# Nanobody variants against a DUF4240 domain-containing protein

The target is a DUF4240 domain-containing protein from Pseudomonadota.

Target sequence: MAWTVFEYLYRDADNHKAFGKVALEGVGADADWSAALKKLDEELYFVAEQVGLPPLYDRLYRWSENAPTDSDHYWHEFIAISVLDESILPTDISPVGTTEAFLDRLMGVGSWNIRPS

Starting nanobody, numbered sequentially along the chain: EVQLLESGGGEVQPGGSLRLSCAASGFTTIFGYMSWYRQAPGKQREWVSIISPFGSTKYAESVKGRFTISRDNAKNTLYLQMSSLRAEDTAVYYCARNGGPFRRATDLDDVDYWGQGTLVTVKP

Computed backbone of the complex, before any changes:
Amino acid sequence: MAWTVFEYLYRDADNHKAFGKVALEGVGADADWSAALKKLDEELYFVAEQVGLPPLYDRLYRWSENAPTDSDHYWHEFIAISVLDESILPTDISPVGTTEAFLDRLMGVGSWNIRPS
Amino acid sequence: EVQLLESGGGEVQPGGSLRLSCAASGFTTIFGYMSWYRQAPGKQREWVSIISPFGSTKYAESVKGRFTISRDNAKNTLYLQMSSLRAEDTAVYYCARNGGPFRRATDLDDVDYWGQGTLVTVKP
């Protein structure tokens, strides 16, 4: 079984970062990835929940003594897409479905539902 | 574990050319930001060039027109073609994977992985 690892981050207003990695079953074609990644805002930003990924901002808000404010945003940043050289997932990477299902979700996004800036 | 290993450094005369390579292992990155940095003796590490997941490139002003970054996804390898080399290009050159876009390339804290470096010496 081949695995694709999707890496992303959340960055708050003070530049505190939470990093995430998820595994997707199978390997997508480069052309399909290129087309799907063009759905990202400014080739970088997305809302994790809308593509079926765990949001990362809860990690920062629980660590921070500050509750989310109206000015906090939901944007996550794309980092990298990689294929594992090994068939066994590291313990810090959780599977979240198939590459095909993820690509379908990303391609299907009409607009990113973010808080007002 | 991702590992980056540079090669192709050496001594060259002014005006000469070298091609640096960076082989990646651990993960085969299909889409990600990859870059070159360099560090001359006694100086801070500085950004040289970056290539985006979509193939767009940017260069430090000091190397623009002389250096070309490229990648071969099939070989999981990043390249830096250096030409018209000058004495000020003497440095250890590092391959890197960035966790962010072009505007953060000069922020060394946004580098995810560093290579071990390869020395380029341009003779006086």
């Amino acid at each position: 079984m081949a695995w694709t690892v999707f890496e992303y981050l959340y960055r708050d207003a003070d530049n505190h970062k939470a990093f995430g990695k998820v595994a997707l079953e199978g390997v997508g074609a480069d052309a399909d990835w290129s087309a799907a990644l063009k759905k990202l805002d400014e080739e970088l930003y997305f809302v994790a929940e809308q593509v079926g990924l765990p949001p990362l901002y809860d990690r920062l808000y629980r660590w921070s003594e500050n509750a989310p404010t109206d000015s906090d945003h939901y944007w996550h940043e794309f980092i990298a897409i990689s294929v594992l050289d090994e068939s066994i997932l590291p313990t810090d990477i959780s599977p979240v479905g198939t590459t095909e299902a993820f690509l379908d979700r990303l391609m299907g996004v009409g607009s990113w539902n973010i808080r007002p800036s | 574990e991702v590992q980056l290993l540079e090669s192709g450094g050496g001594e060259v005369q002014p005006g000469g050319s070298l091609r640096l390579s960076c082989a990646a292992s651990g993960f085969t990155t299909i889409f990600g930001y990859m870059s070159w940095y360099r560090q001359a003796p006694g100086k801070q590490r500085e950004w040289v060039s970056i290539i985006s997941p979509f193939g767009s490139t940017k260069y430090a002003e000091s190397v623009k027109g002389r250096f070309t970054i490229s990648r071969d996804n099939a070989k999981n390898t990043l390249y830096l073609q250096m030409s018209s080399l000058r004495a000020e290009d003497t440095a250890v050159y590092y391959c890197a994977r960035n966790g962010g876009p072009f505007r953060r390339a000069t922020d060394l804290d946004d580098v995810d992985y560093w290579g071990q470096g390869t020395l380029v010496t341009v003779k006086p």

Every structure and binding outcome described here is computed rather than measured.

## CDR3 arginines and the end of CDR1

The first candidate changes the binder's arginine 97 to tyrosine and arginine 103 to glutamine, and it is far inferior to the starting design by the score. In the starting design, Arg97 forms a salt bridge with target Glu7 and Arg103 hydrogen-bonds to target Tyr45. The candidate yields no reliable bound structure, so we cannot inspect the new side chains or divide the blame between them.

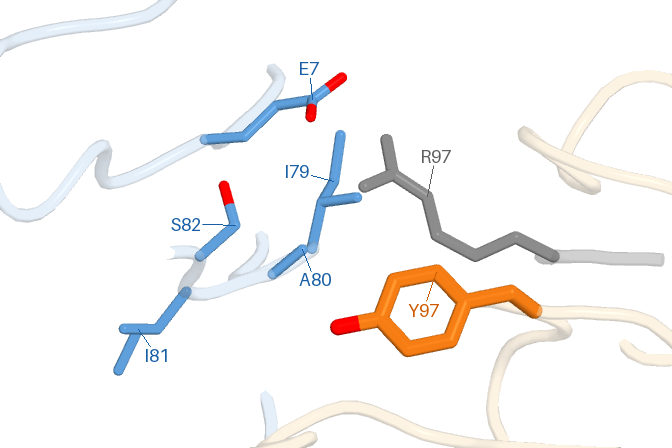
Arginine 97 to tyrosine, with the old side chain in gray, the new one in orange, and target Glu7 and Ile79 to Ser82 in blue. Dashes in these pictures mark polar contacts in a single prediction; a bond that most other predictions lack is treated as absent in the text.

Changing glycine 32 to arginine, in CDR1, leaves predicted binding about the same as in the starting design. The glycine only grazes target Ile79 and Ala80, whereas the arginine rests against Ala80, pairs with target Glu7 and hydrogen-bonds to target Ser82. However, the binder shifts and loses its hydrogen bonds to target Asp85, so gains and losses may cancel. The starting design is kept.

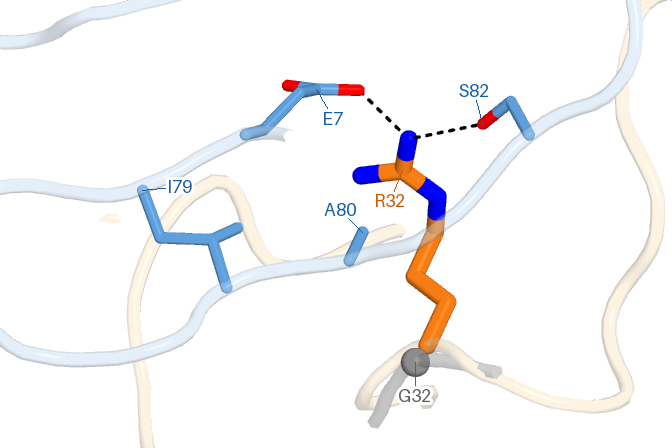
Glycine 32 to arginine, with target Glu7, Ile79, Ala80 and Ser82.

Taking arginine 103 to leucine is also neutral in the calculation and is not carried forward. Leucine cannot supply the arginine's hydrogen bond to target Tyr45, and it finds no consistent partner of its own. That hydrogen bond therefore seems to contribute little.

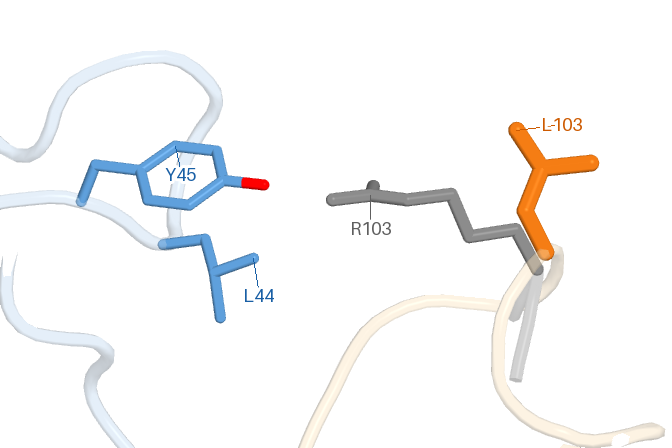
Arginine 103 to leucine, with target Leu44 and Tyr45.

## CDR2 and the target helix

With a change of phenylalanine 54 to leucine, predicted binding is stronger. Both side chains lie against target Leu37 and Glu43, but the leucine also meets Ser34 on the target helix. Binder Ser52 gains a hydrogen bond to Glu43 and binder Phe27 reaches target Ile93, although the hydrogen bonds to target Asp85 are lost. A smaller, branched hydrophobic group may settle against the helix more easily than a flat ring. This becomes the best design so far.

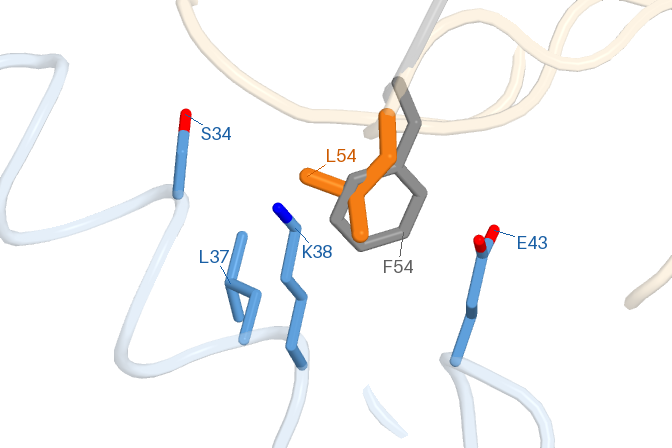
Phenylalanine 54 to leucine, with target Ser34, Leu37, Lys38 and Glu43.

The next candidate combines serine 52 to threonine with arginine 103 to lysine, and it scores level with the best design so far. Threonine retains a hydroxyl group and the hydrogen bond to target Glu43. Arg103, which in the Leu54 design reaches target Glu42 as well as Tyr45, gives way to a lysine that holds neither. Its contacts again look dispensable, and neither replacement is kept.

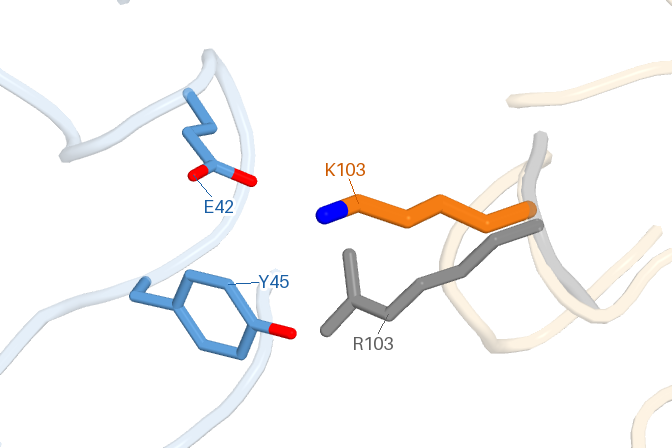
Arginine 103 to lysine, with target Glu42 and Tyr45.

## Along the target strand around Ile79

Changing asparagine 98 to isoleucine, in CDR3, has no appreciable predicted effect, and the candidate is set aside. The asparagine only brushes target Ile79, and the isoleucine makes no lasting contact, so its added hydrophobic surface apparently goes unused at the interface. Binder Ser52 loses its hydrogen bond to target Glu43 without an evident cost.

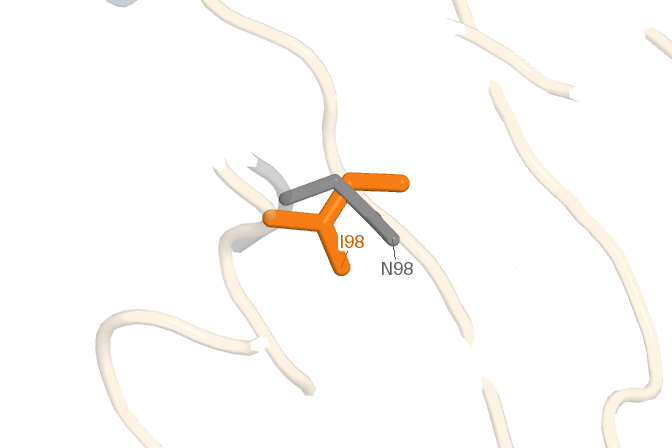
Asparagine 98 to isoleucine, with no target residue near enough to be drawn.

Pairing tyrosine 33 to valine with glycine 99 to lysine gives a tie in silico, and neither is retained. Position 33 makes only glancing contact before and after. The lysine, unlike the glycine, lies firmly against target Phe19 and Ile79, presumably through its hydrocarbon stem. That gain may be offset elsewhere, since binder Arg104 loses its contact with target Arg11 and its salt bridge to target Glu77.

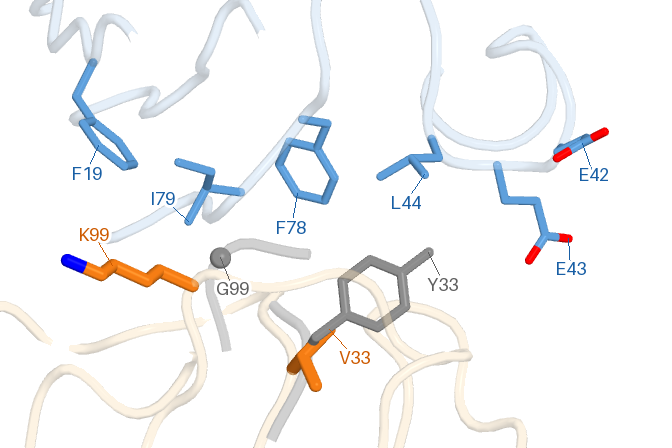
Glycine 99 to lysine and tyrosine 33 to valine, with target residues including Phe19, Leu44 and Ile79.

A candidate carrying phenylalanine 31 to lysine and proline 53 to methionine is strongly disfavored by the calculation. Binder Phe31 normally nestles among target Asp30, Trp33, Leu37 and Ile81, where helix meets strand, and binder Pro53 leans on target Phe78. No trustworthy complex emerges for the candidate. Putting a charge into a largely hydrophobic site is a plausible cause, but losing the rigid proline could also matter.

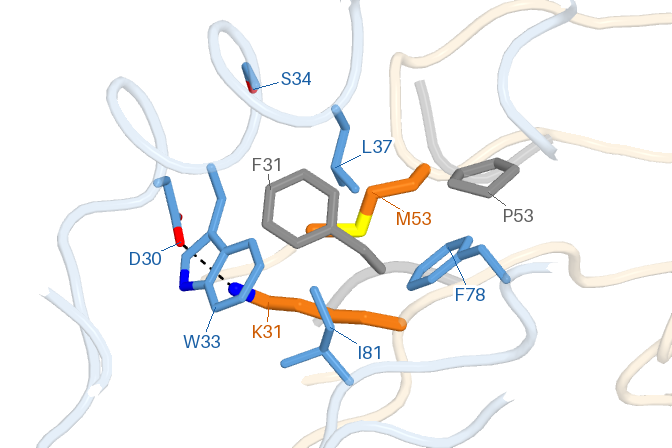
Phenylalanine 31 to lysine and proline 53 to methionine, with target residues including Trp33, Leu37, Phe78 and Ile81.

Changing threonine 28 to alanine together with arginine 97 to tyrosine gives weaker predicted binding. The tyrosine contacts target Ile79 and Ala80 and hydrogen-bonds to the Ile79 backbone, but it cannot replace the salt bridge to target Glu7. The binder also slides, so that the backbone of residue 28 pairs with target Ile81 instead of Val83, and binder Phe27 leaves target Val5, Ser82 and Leu84. Either replacement could contribute to this slip.

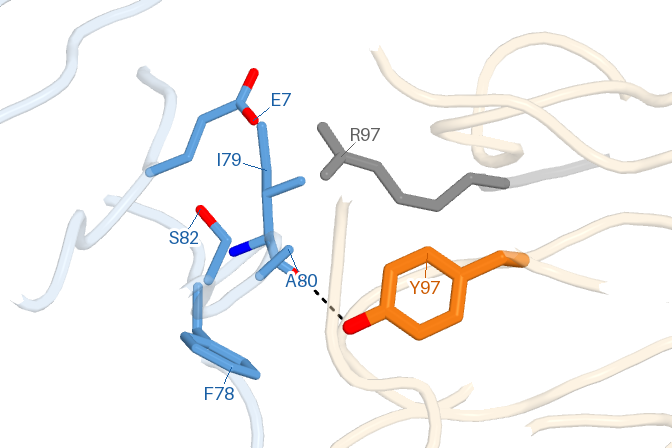
Arginine 97 to tyrosine, with target residues including Glu7, Ile79 and Ala80.

For glycine 32 to tyrosine plus proline 53 to glutamine, the predicted effect is strongly negative. The candidate cannot be placed on the target with confidence, so any explanation is tentative. A bulky ring may crowd target Ile79 and Ala80, which the glycine merely skims, and a flexible, polar glutamine may be a poor substitute for proline against target Phe78.

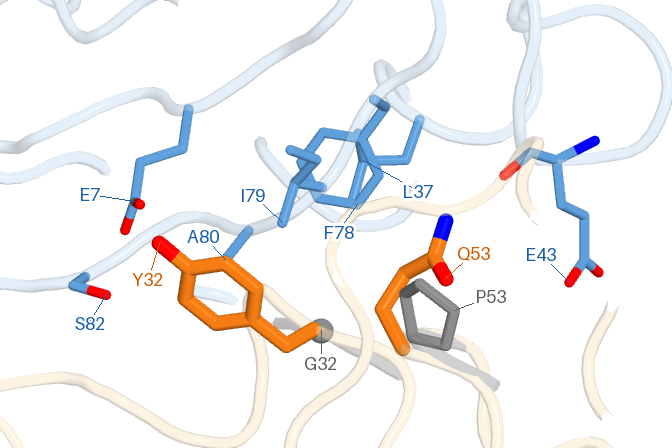
Proline 53 to glutamine and glycine 32 to tyrosine, overlaid on the earlier design's pose, with target residues including Phe78, Ile79 and Ala80.

The combination of phenylalanine 31 to leucine and proline 53 to tyrosine underperforms in silico. Leu31 gives up the phenylalanine's site and its backbone hydrogen bond with target Ile81, and only grazes target Ile79 and Ala80. Tyr53 contacts target Leu37, whereas the proline contacts Phe78. Binder Ile30 now reaches target Trp33, and CDR1 forms different backbone pairings. Hydrophobic character alone seems insufficient at this pair of positions, where shape probably matters too.

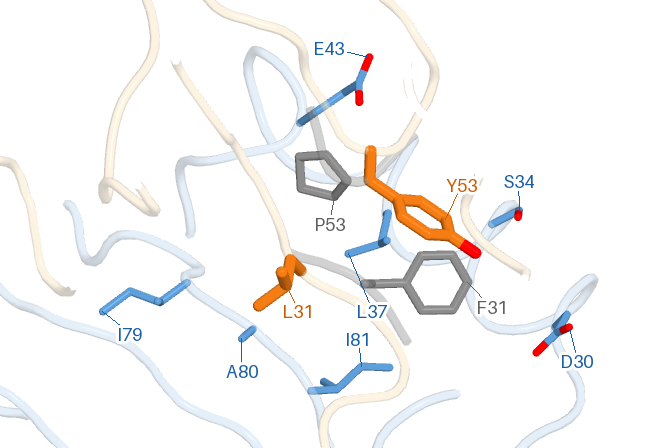
Phenylalanine 31 to leucine and proline 53 to tyrosine, with target residues including Leu37, Ile79, Ala80 and Ile81.

Changing glycine 32 to alanine is favored by the calculation. Where glycine hardly reaches the strand, the new methyl group sits against target Ala80, and the other contacts stay as they are. Compare the arginine tried here earlier, which adds contacts but moves the binder. Alanine probably fills a small gap without disturbing its neighbors. The best design so far now carries Ala32 and Leu54.

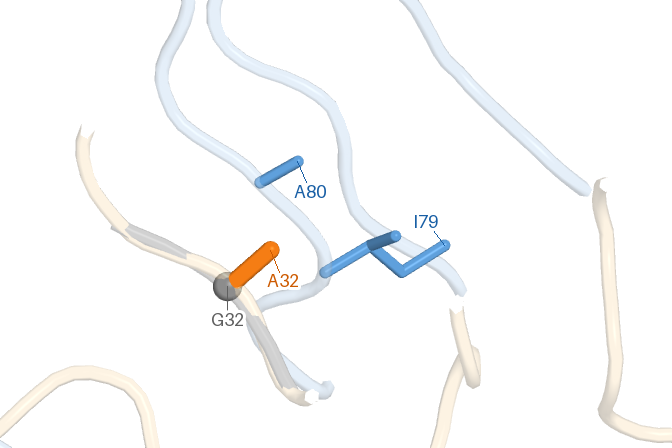
Glycine 32 to alanine, with target Ile79 and Ala80.

## CDR2 and CDR3 on either side of the strand

When the replacement is arginine 97 to serine, predicted binding is much weaker. The short, neutral serine loses the salt bridge to target Glu7 and makes no persistent contact, while the rest of the interface is unchanged. This is the cleanest evidence that Arg97 matters, probably through that charge pair, and it agrees with the poor showing of both Tyr97 candidates.

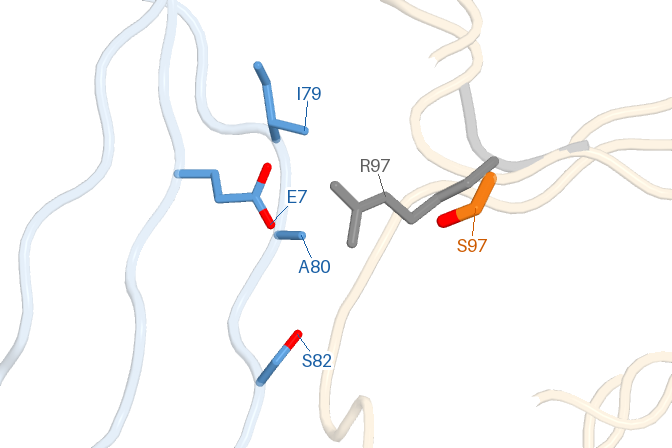
Arginine 97 to serine, with target Glu7, Ile79, Ala80 and Ser82.

Taking leucine 54 to arginine gives a candidate that is far inferior by the score. The leucine fits among target Ser34, Leu37, Lys38 and Glu43, whereas the arginine variant has no dependable binding geometry. Although Glu43 might look like a partner for a positive charge, a long charged group probably suits neither hydrophobic Leu37 nor positive Lys38.

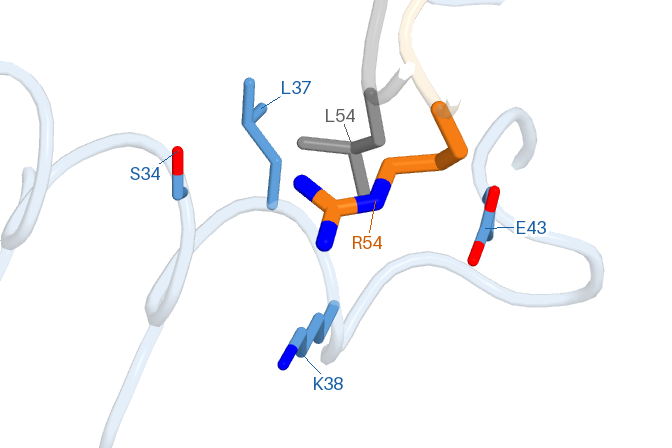
Leucine 54 to arginine, with target Ser34, Leu37, Lys38 and Glu43.

Arginine 103 to lysine, now tested alone, makes essentially no difference to predicted binding and is not adopted. In this background the lysine preserves both the salt bridge to target Glu42 and the hydrogen bond to target Tyr45, though it fits less closely against that tyrosine. Here one positive side chain appears able to stand in for the other.

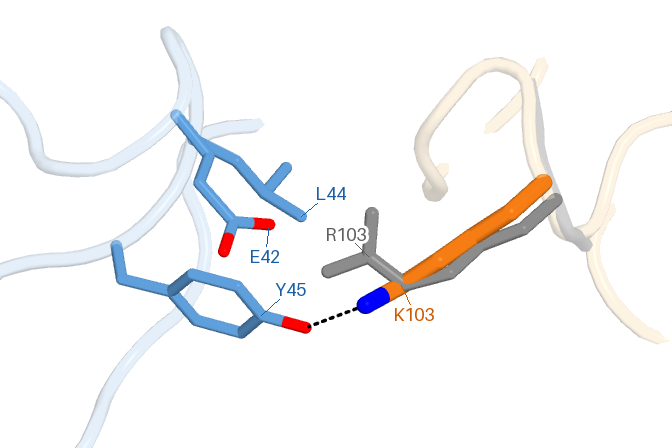
Arginine 103 to lysine, with target Glu42, Leu44 and Tyr45.

A candidate with asparagine 98 to isoleucine and proline 101 to glycine outperforms the best design so far in silico by a wide margin. The contacts at these positions do not explain why: Ile98 has no regular target partner, and Gly101 only skims target Leu44, which the proline presses against. Elsewhere, binder Arg97 gains contact with target Ala80 and the backbone of binder Asp109 hydrogen-bonds to target Lys17, while polar links to target Tyr45 and Glu77 disappear.

Glycine's flexibility may let CDR3 settle differently. The earlier neutral result for Ile98 alone points toward Gly101 or the combination, but Gly101 is never tested separately. Both replacements are carried forward.

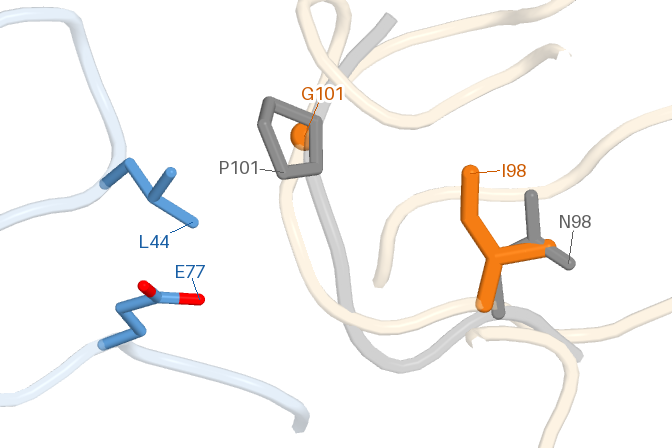
Proline 101 to glycine and asparagine 98 to isoleucine, with target Leu44 and Glu77.

The predicted effect of leucine 54 to glutamine with aspartate 110 to glutamine is negative. Gln54 stays against target Leu37, Lys38 and Glu43 and hydrogen-bonds to the Leu37 backbone, but no longer touches target Ser34. At binder position 110, salt bridges to target Arg11 and Lys17 are reduced to a hydrogen bond with Arg11. Binder Phe27 also loses contacts. Added polarity at the helix, the missing negative charge, or both may be responsible.

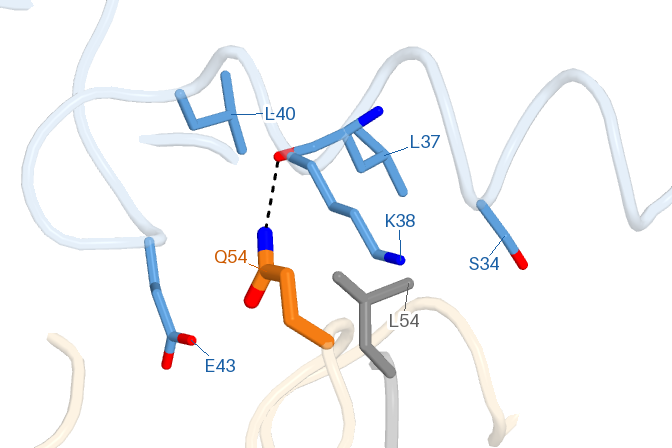
Leucine 54 to glutamine, with target Ser34, Leu37, Lys38, Leu40 and Glu43.

## CDR1 between helix and strand

Changing phenylalanine 31 to serine is heavily disfavored by the calculation. Serine touches target Phe78 and Ile81 and hydrogen-bonds to the Ile81 backbone, but the ring's contacts with Asp30, Trp33 and Leu37 on the target helix are gone. Binder Phe27 also comes away from target Val5, Ser82 and Leu84. This single replacement suggests that the ring both fills a hydrophobic site and holds CDR1 in register.

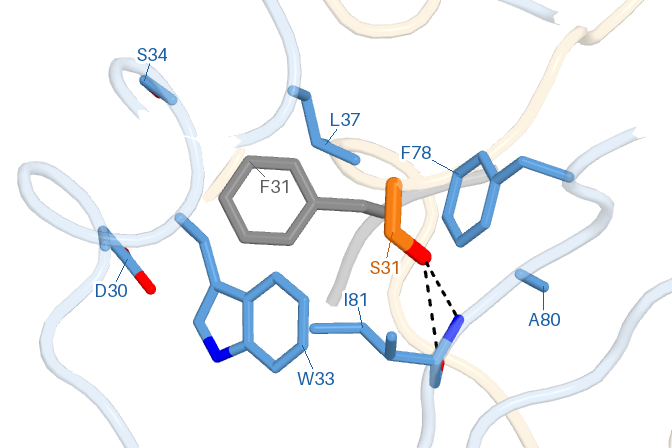
Phenylalanine 31 to serine, with target residues including Asp30, Trp33, Leu37, Phe78 and Ile81.

## The interface as a whole

The best design overall carries glycine 32 to alanine, phenylalanine 54 to leucine, asparagine 98 to isoleucine and proline 101 to glycine. It is far superior to the starting design by the score, and its interface is predicted with confidence.

Final sequence: EVQLLESGGGEVQPGGSLRLSCAASGFTTIFAYMSWYRQAPGKQREWVSIISPLGSTKYAESVKGRFTISRDNAKNTLYLQMSSLRAEDTAVYYCARIGGGFRRATDLDDVDYWGQGTLVTVKP

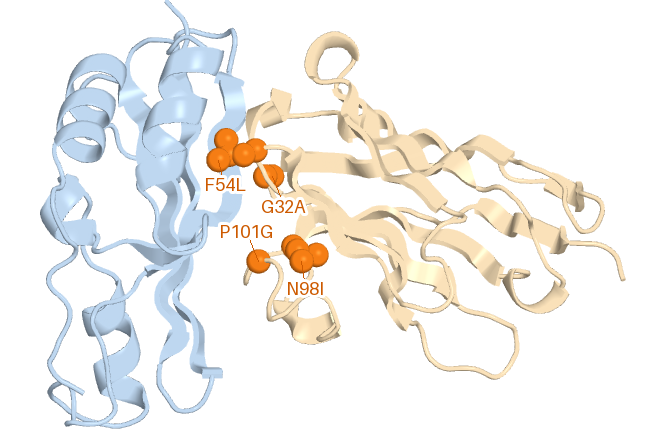
The final complex, with the target in pale blue, the binder in pale orange and the side chains that differ from the start as orange spheres.

The predictions favor a binder whose CDR1 backbone pairs with the target strand at Ile81 and Val83, flanked by Phe27 against target Val5 and Leu84 and by Phe31 against target Trp33 and Leu37. They prefer a small alanine at binder position 32 and a compact hydrophobic leucine at 54. In CDR3 they favor Arg97 opposite target Glu7, and Gly101 in combination with Ile98. Keeping binder Pro53 against target Phe78, and binder Asp110 opposite target Arg11 and Lys17, also looks prudent, although both are tested only in paired replacements. Binder position 103 is tolerant, accepting lysine or leucine.

The calculations argue against removing the aromatic ring at 31, giving up the positive charge at 97, or placing arginine at 54. Extra contacts bring no predicted benefit in these candidates when they come with a slip of CDR1 along the target strand.